Student: The site on this PE domain-containing protein from Glycomyces is a largely helical surface where greasy side chains mingle with small alanines and glycines and a few acids. How does a binder cover such uneven ground while keeping its polar groups satisfied?

The target sequence is: MSELQIDPDQLDKAGTGIEGASEQLAQALEEFRATIEGIGDAAGGDEIGGLIGDAHQLIYESAMETFEDAVQSLADAGFDVRDFGVQHQAADDAIAKLFAGLQGEIGGGS

The starting minibinder, 79 residues long, is: SSDSEDSSEDAVEKFFKKDKKIIKLIILIKPLLNALLKLLAIIENPDDDDDDAPEEAAELAEEIEDLVEEAIDAIKEIS

Modelled complex:
């Protein structure tokens, strides 16, 4: 028997806060993307610059994808907090995959 | 003439600035994902042994909101 006295409005407020925060984070990421891409591609002229630029772009794209997936997982988690106990297993699995991807990217273990 | 009016400068210097920004972004994401995993573990599996799970979930959600606000500020500073 659950005797927990948590107010359902407390969970609703917390989930709504995460959803709002995820939206603000997405906007900040888009500003970051615009800044990075606005700096321009200065490495394209010579052979060594081309190789370094390609490696840098791959790391950048992987990092942005990971962060964008984290933003989506935040939004999903906020929704699941509001609807506590419902279908958040899918979001949990997505976050676990993001974490494993970060470990593989850092450790080079993929 | 460059693609950007400000960007006739040293190509190597631009590369370093992009690289520093990208590395700082990568560092920001890990504590956020860790907090998310804790929250979802509590929500998905409110253990019979943890009578405080709903309150812990609400507190973690507020901590995550704070972490996101800090990440937003850091991203804007990096940008």
């Amino acid at each position: 028997m659950s005797e927990l006295q948590i107010d359902p409005d407390q969970l609703d407020k917390a989930g709504t806060g995460i959803e709002g925060a995820s939206e603000q984070l997405a906007q900040a990421l888009e500003e970051f993307r615009a800044t990075i891409e606005g700096i321009g591609d200065a490495a394209g002229g010579d052979e060594i610059g081309g190789l370094i630029g390609d490696a840098h772009q791959l790391i950048y794209e992987s990092a942005m994808e990971t962060f964008e997936d984290a933003v989506q997982s935040l939004a999903d988690a906020g929704f699941d907090v509001r609807d506590f106990g419902v279908q958040h297993q899918a979001a949990d699995d997505a976050i676990a995959k993001l974490f494993a991807g970060l470990q593989g990217e850092i450790g080079g273990g993929s | 003439s460059s693609d950007s009016e400000d960007s006739s400068e040293d190509a190597v210097e631009k590369f370093f600035k992009k690289d520093k920004k990208i590395i700082k972004l990568i560092i920001l994401i890990k504590p956020l994902l860790n907090a998310l995993l804790k929250l979802l573990a509590i929500i998905e599996n409110p253990d019979d042994d943890d009578d405080d799970a709903p309150e812990e979930a609400a507190e973690l959600a507020e901590e995550i909101e704070d972490l996101v606000e800090e990440a937003i500020d850091a991203i804007k500073e990096i940008s």

Tutor: It brings two helices to the job, and each trial sets a pair of substitutions against the incumbent, the best design so far. Nothing is measured in a lab, so every structure and outcome here is computed.

Student: What is the effect of changing the binder's serine 7 to glutamate and aspartate 52 to asparagine?

Tutor: Neutral: predicted binding is about the same, and the starting design stays the incumbent. Neither position has a steady target contact before or after, which probably explains the tolerance.

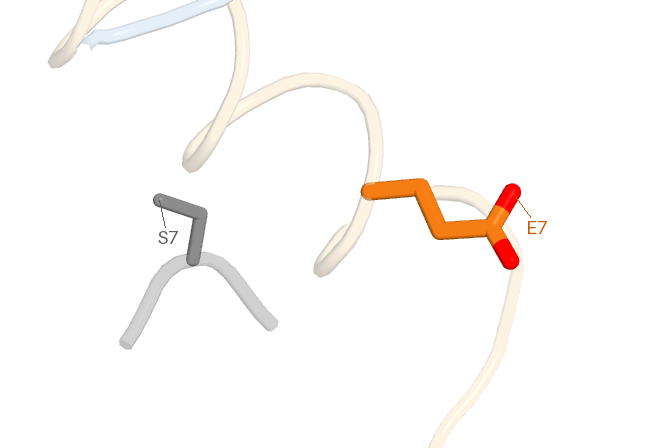
Binder serine 7 to glutamate, with the old side chain gray and the new one orange; target residues, blue in these close-ups, are too distant to appear. Here and below, any dashes link polar atoms that lie close in one sampled model; the text goes by what most predictions agree on, which may be fewer bonds.

Student: Is a variant with aspartate 19 to histidine and isoleucine 43 to histidine predicted to bind more strongly?

Tutor: No, far more weakly, so it is dropped. On the binder's first helix, Asp19 rests against target His56, and Ile43 against target Val81 and Phe84. A polar ring may suit that greasy pair poorly, but the variant has no reliable pose, and either histidine could be responsible.

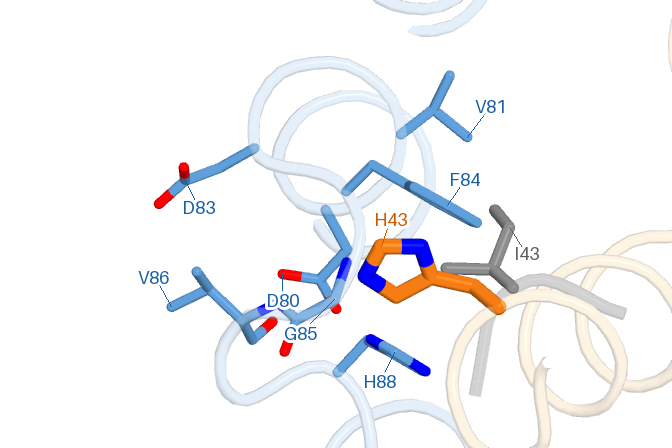
Binder isoleucine 43 to histidine, overlaid near target Asp80, Val81, Phe84 and His88.

Student: Do serine 7 to aspartate and isoleucine 43 to alanine weaken or strengthen binding?

Tutor: They weaken it in the prediction, and the incumbent stays. The variant's placement is uncertain. Since binder position 7 has no steady contact and tolerates glutamate, I suspect Ala43, which is probably too short to cover target Val81 and Phe84.

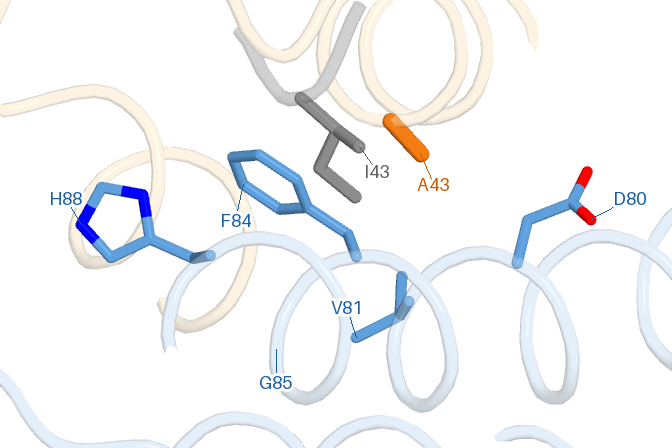
Binder isoleucine 43 to alanine, with target Asp80, Val81, Phe84 and His88.

Student: How would you characterise leucine 32 to tyrosine with leucine 39 to glutamate?

Tutor: Unfavourable: predicted binding suffers, and neither is kept. Binder Leu32 meets target Leu74, and binder Leu39 meets target Val81. Tyrosine adds bulk and a hydroxyl, while glutamate brings a charge that is costly to bury. Either could spoil these nonpolar contacts, though no dependable pose shows how.

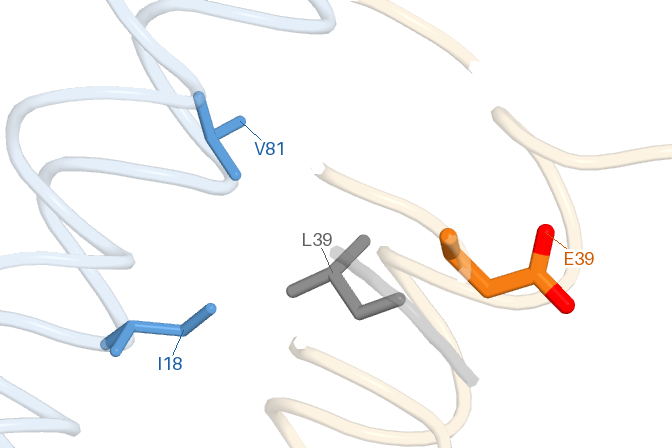
Binder leucine 39 to glutamate, overlaid beside target Ile18 and Val81.

Student: Should we expect stronger binding from leucine 25 to proline and isoleucine 42 to leucine?

Tutor: No, this pair is expected to bind more weakly and is set aside. Binder Leu25 nestles among target Leu29, Phe32 and Phe67, whereas binder Ile42 has no steady partner. The variant cannot be placed with confidence, but proline is the likelier cause, since it shortens the side chain and disrupts the helix's backbone hydrogen bonding.

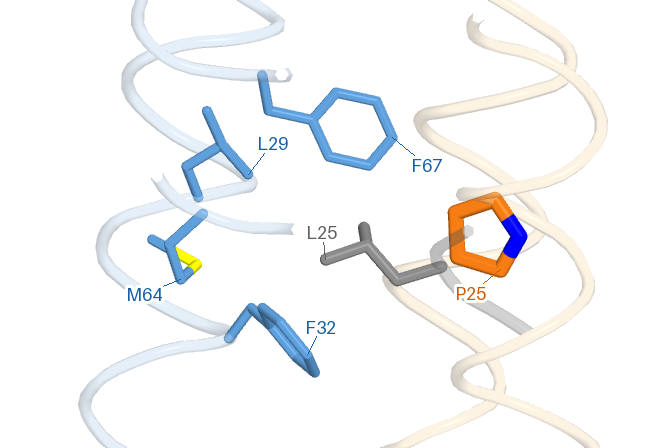
Binder leucine 25 to proline, with target Leu29, Phe32, Met64 and Phe67.

Student: Which way do leucine 40 to valine and proline 54 to alanine move binding?

Tutor: Neither way; it is predicted to hold steady, so the incumbent remains. The shorter binder Val40 loses target Ala77. On the binder's second helix, position 54 trades target Phe84 for Ile6 and Leu11, and the backbone of binder Ser79 gains a hydrogen bond to target Thr35. The gains and losses may cancel.

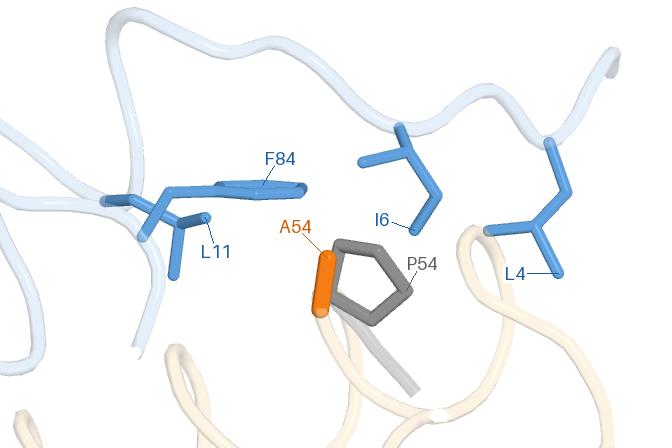
Binder proline 54 to alanine, with target Leu4, Ile6, Leu11 and Phe84.

Student: What is the effect of isoleucine 22 to valine and leucine 39 to serine?

Tutor: Unfavourable in the model, and both are discarded. Binder Ile22 lies against target Tyr60, and binder Leu39 against target Val81. Both substitutions remove nonpolar surface, and no clear pose emerges. Glutamate and serine at 39 each accompany a decline, suggesting a preference for a hydrophobe, though neither is tested alone.

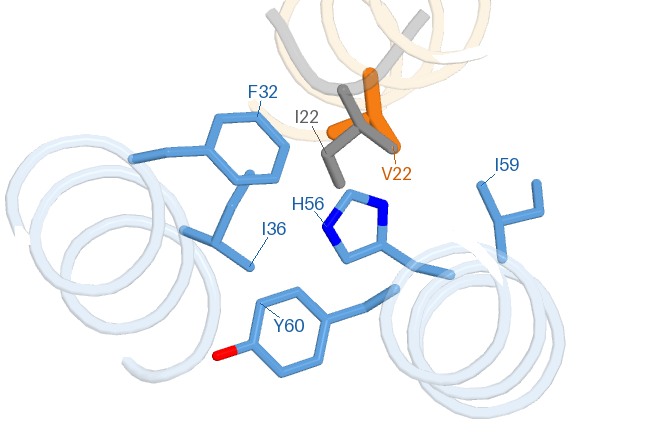
Binder isoleucine 22 to valine, with target Phe32, Ile36, His56, Ile59 and Tyr60.

Student: Is the variant with glutamate 65 to glutamine and glutamate 69 to glutamine predicted to bind more strongly?

Tutor: Yes, it appears to, and it becomes the incumbent. Binder position 65 keeps target Gly17 and adds Ile18, while 69, previously without a steady contact, just grazes target Gln24. Binder Leu25 loses target Leu29, and binder Ser79 loses its packing against target Thr35. With contacts so mixed, charge may be the explanation: neutral amides are easier to bury than carboxylates and escape repulsion from an acidic target.

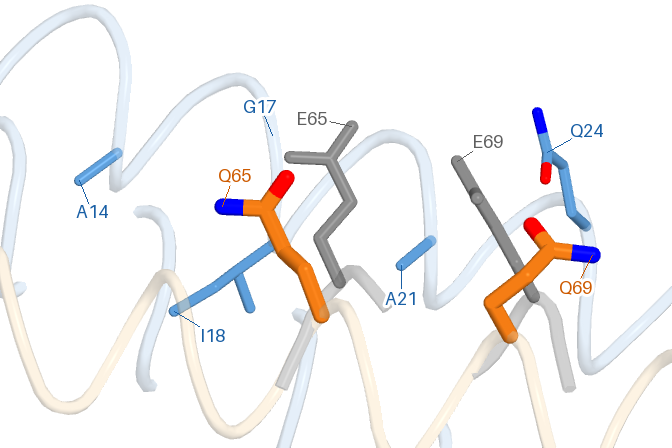
Binder glutamates 65 and 69 to glutamine, with target Ala14, Gly17, Ile18, Ala21 and Gln24.

Student: Do valine 68 to alanine and isoleucine 75 to lysine weaken or strengthen binding?

Tutor: They weaken predicted binding sharply and are not kept. Binder Val68 fits against target Ala21, Leu25 and Leu74, and binder Ile75 against target Ala28 and Phe32. The variant has no trustworthy pose, but plausibly alanine leaves a gap while lysine brings charge into an oily patch.

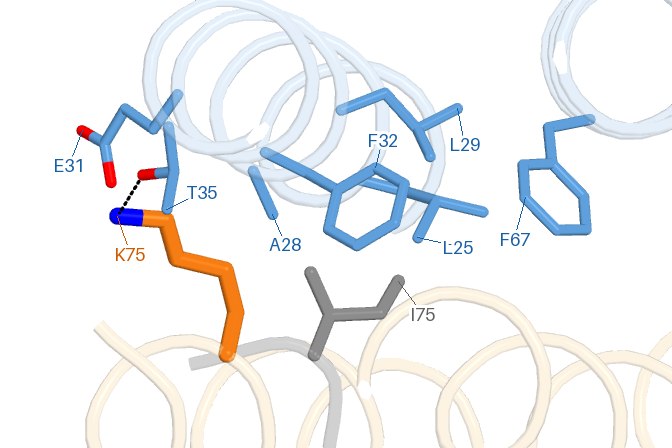
Binder isoleucine 75 to lysine, with target Ala28, Leu29, Glu31, Phe32 and Phe67.

Student: How do you characterise lysine 17 to histidine with serine 79 to alanine?

Tutor: Unfavourable: modelled binding falls, and the incumbent holds. Binder Lys17 leans on target Ile39, a contact histidine does not keep. At the binder's end, Ser79 brushes target Glu31, Phe32 and Thr35, but alanine brushes only Thr35. Binder Lys18 also loses its hydrogen bond to the backbone of target Gly40. These losses may outweigh the gains, which include a hydrogen bond from binder Ser8 to target Asp46.

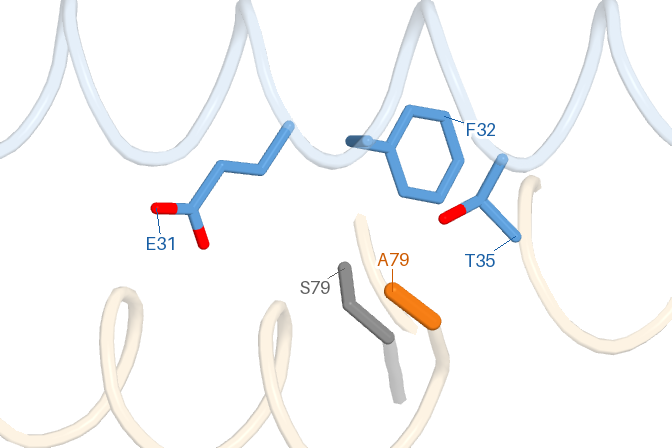
Binder serine 79 to alanine, with target Glu31, Phe32 and Thr35.

Student: Are lysine 18 to glutamine and alanine 58 to isoleucine predicted to give stronger binding?

Tutor: Yes, much stronger, and this variant is the new incumbent. Binder Ala58 reaches only target Gln10, whereas isoleucine also reaches Ile6 and Leu11, apparently filling nonpolar space. Binder Gln18 keeps target Ile36 and Ile39 but gives up the hydrogen bond to Gly40, so that bond seems dispensable. Contacts shift along the first helix too, with binder Val12 gaining target Ile52 and binder Lys21 losing target Phe32. The credit belongs to the pair.

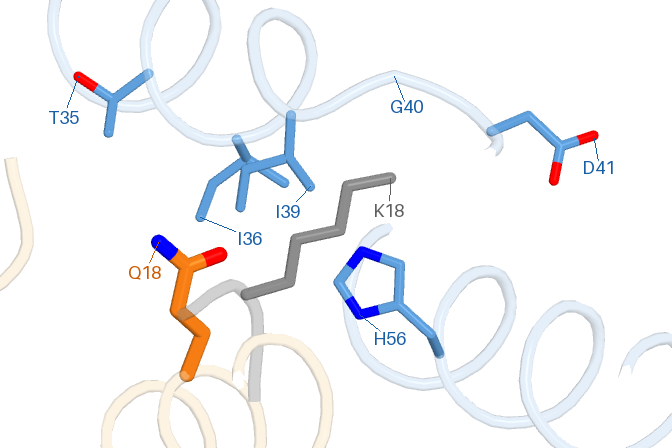
Binder lysine 18 to glutamine, with target Ile36, Ile39, Gly40 and His56.

Student: Do leucine 33 to valine and isoleucine 72 to serine strengthen binding or weaken it?

Tutor: They weaken it, by prediction, and are left behind. Binder Leu33 sits against target Ala70, which valine hardly reaches. Binder Ile72 spans target Gln24, Leu25 and Ala28, but serine retains only Gln24. Where the target offers small alanines, the binder probably has to supply the bulk.

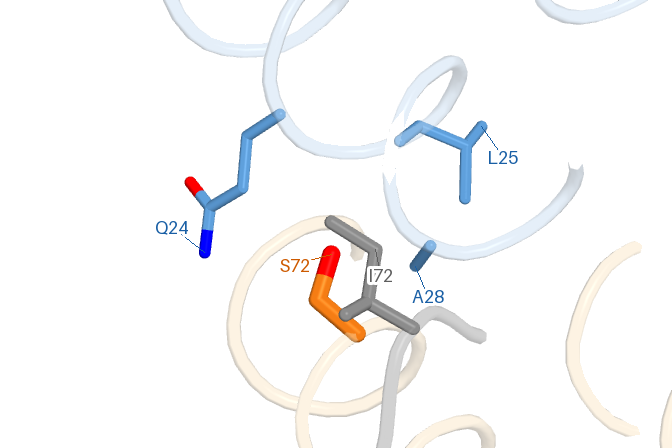
Binder isoleucine 72 to serine, with target Gln24, Leu25 and Ala28.

Student: What is the effect of glutamine 18 to phenylalanine and isoleucine 75 to glutamate?

Tutor: Strongly unfavourable: predicted binding drops a long way, and neither is retained. Binder Phe18 adds target Thr35 to Ile36 and Ile39. Binder Glu75, however, loses target Leu29 and sits near the like charge of target Glu31, while binder Ile72 loses target Leu25 and Ala28. Both charge signs at 75 accompany large declines, which suggests that the patch dislikes charge itself, although the partner substitutions may contribute.

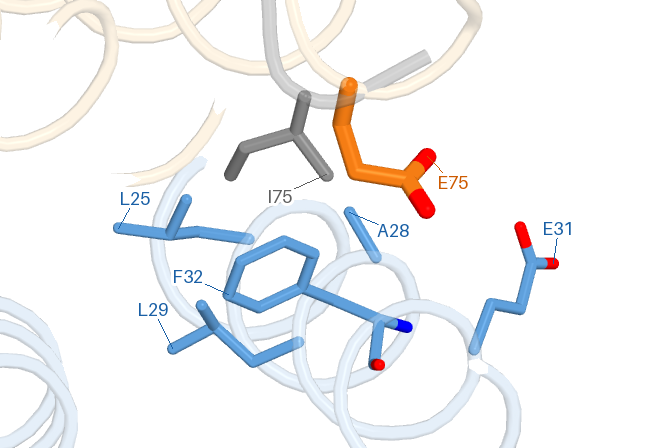
Binder isoleucine 75 to glutamate, with target Ala28, Leu29, Glu31 and Phe32.

Student: Does the model favour a variant with alanine 53 to serine and glutamate 55 to aspartate?

Tutor: No, it is predicted to bind more weakly, so the incumbent stands. Binder position 53 loses its faint touch on target Phe84, and the shorter Asp55 no longer reaches target Ile6. Phe84 also exchanges binder Pro54 for Pro46. Serine and aspartate favour helices less than the residues they replace, so the start of this helix may loosen.

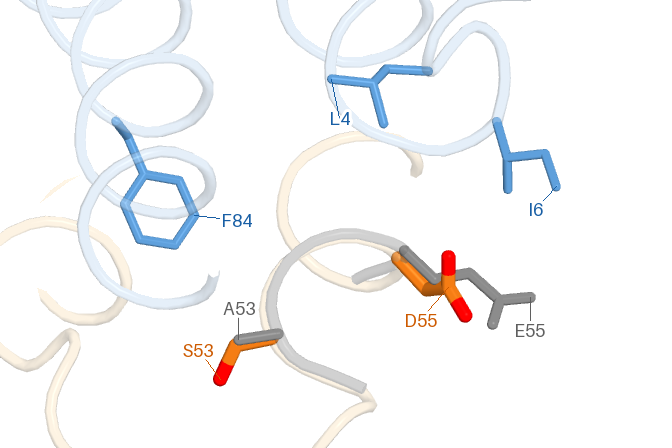
Binder glutamate 55 to aspartate and alanine 53 to serine, with target Leu4, Ile6 and Phe84.

Student: Which way does binding go with aspartate 19 to glutamine and isoleucine 58 to leucine?

Tutor: It weakens in the prediction, and both are rejected. Binder Gln19 keeps the hydrogen bond to target His56 and the contact with Ile59, but no longer packs against the histidine. Binder Leu58 holds target Gln10 and Leu11 while losing Ile6. Leucine and isoleucine are isomers, so shape may matter at 58, though the glutamine could equally be responsible.

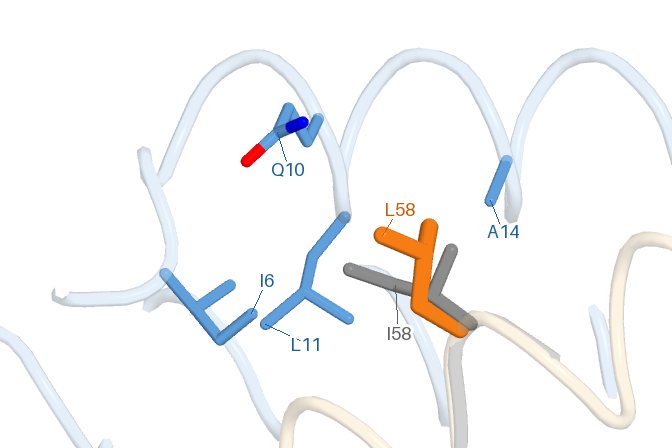
Binder isoleucine 58 to leucine, with target Ile6, Gln10, Leu11 and Ala14.

Student: How would you describe lysine 30 to arginine with isoleucine 75 to leucine?

Tutor: Favourable: predicted binding improves, and this becomes the incumbent. Binder position 30 has no steady contact either way. Binder Leu75 keeps target Ala28, Leu29 and Phe32 and adds Phe67, perhaps because branching farther from the backbone lets it reach deeper. Binder Ile29 also gains target Ala70, and binder Pro54 gains target His88. Leucine is the likelier contributor, but it is not tested alone.

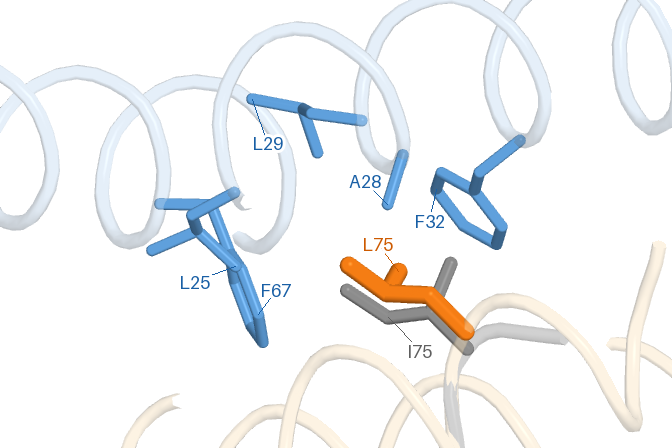
Binder isoleucine 75 to leucine, with target Leu25, Ala28, Leu29, Phe32 and Phe67.

Student: Is stronger binding predicted for serine 1 to asparagine and leucine 28 to serine?

Tutor: No, it appears comparable, and the incumbent is unchanged. Neither binder position steadily touches the target, before or after, which probably explains why this leucine can go. Binder Ile29 loses target Ala70 and binder Leu40 loses target Asp80, at no evident cost.

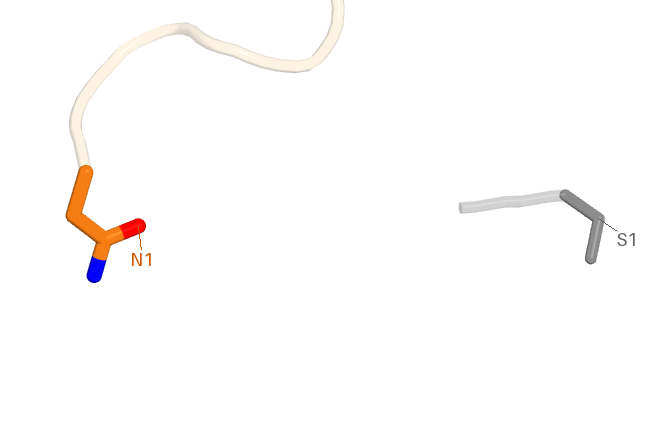
Binder serine 1 to asparagine, overlaid with no target residue close enough to draw.

Student: Do leucine 36 to isoleucine and proline 54 to alanine weaken or strengthen binding?

Tutor: Neither; computed binding is steady, and they are not adopted. Binder Ile36 touches target Ser73 and Leu74, just as leucine does. Binder Ala54 keeps target Ile6 and trades Phe84 and His88 for Leu11. Binder Leu25 loses target Phe32 and binder Leu32 loses target Leu74, but other binder residues may cover those patches well enough.

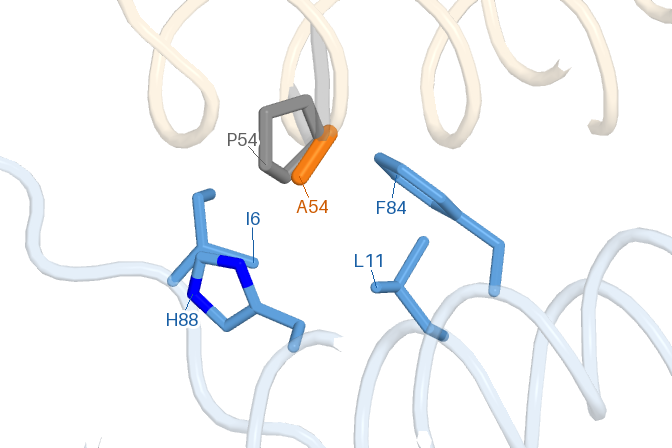
Binder proline 54 to alanine, with target Ile6, Leu11, Phe84 and His88.

Student: What is the effect of lysine 14 to valine with proline 54 to alanine?

Tutor: Neutral: predicted binding is essentially unaltered, and the incumbent stays. Binder Lys14 has no steady contact, and valine only skims target Ile39. Binder Ala54 makes the same trade as before, while binder Pro46 picks up target Phe84. Alanine at 54 is tolerated with each partner substitution, so proline seems optional.

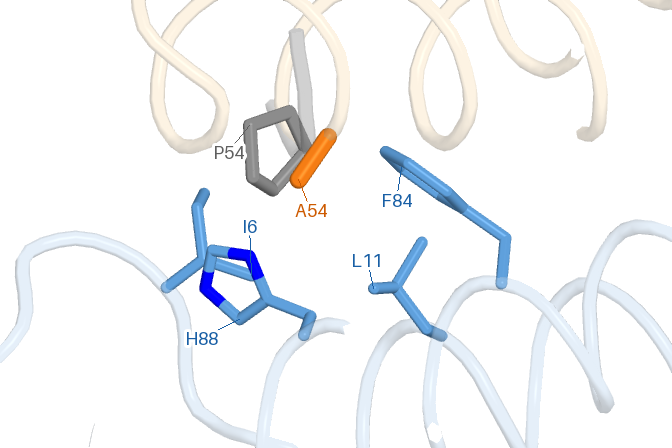
Binder proline 54 to alanine, beside target Ile6, Leu11, Phe84 and His88.

Student: Which design comes out best overall?

Tutor: The one carrying glutamine at 18, 65 and 69, arginine at 30, isoleucine at 58 and leucine at 75. It is predicted to bind far more strongly than the start, with a confidently modelled interface.

Its sequence is: SSDSEDSSEDAVEKFFKQDKKIIKLIILIRPLLNALLKLLAIIENPDDDDDDAPEEAIELAEEIQDLVQEAIDALKEIS

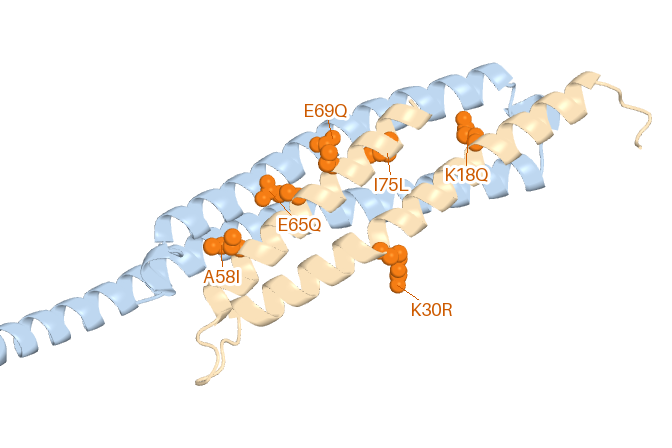
The whole final complex, with the target pale blue, the binder pale orange and side chains that differ from the start as orange spheres.

Student: So what does this target want from a binder?

Tutor: The predictions favour two long hydrophobic stripes, though paired substitutions leave individual preferences as inferences. On the binder's first helix, Ile22 and Leu25 cover target Phe32, Leu25 and Ile29 meet target Phe67, Leu32 and Leu36 meet target Leu74, and Leu39 and Ile43 cover target Val81. Binder Phe15 and Asp19 flank target His56, the aspartate forming a hydrogen bond.

On the second helix, they favour isoleucine at 58 against target Ile6 and Leu11, aliphatic bulk at 68 and 72, and leucine at 75 reaching target Phe32 and Phe67. Neutral glutamines suit binder positions 18, 65 and 69, while 1, 7, 14, 28, 52 and 54 look tolerant.

They disfavour charge at binder positions 39 and 75, especially an acid near target Glu31, along with proline in the middle of a helix and small or polar replacements for the main hydrophobic contacts.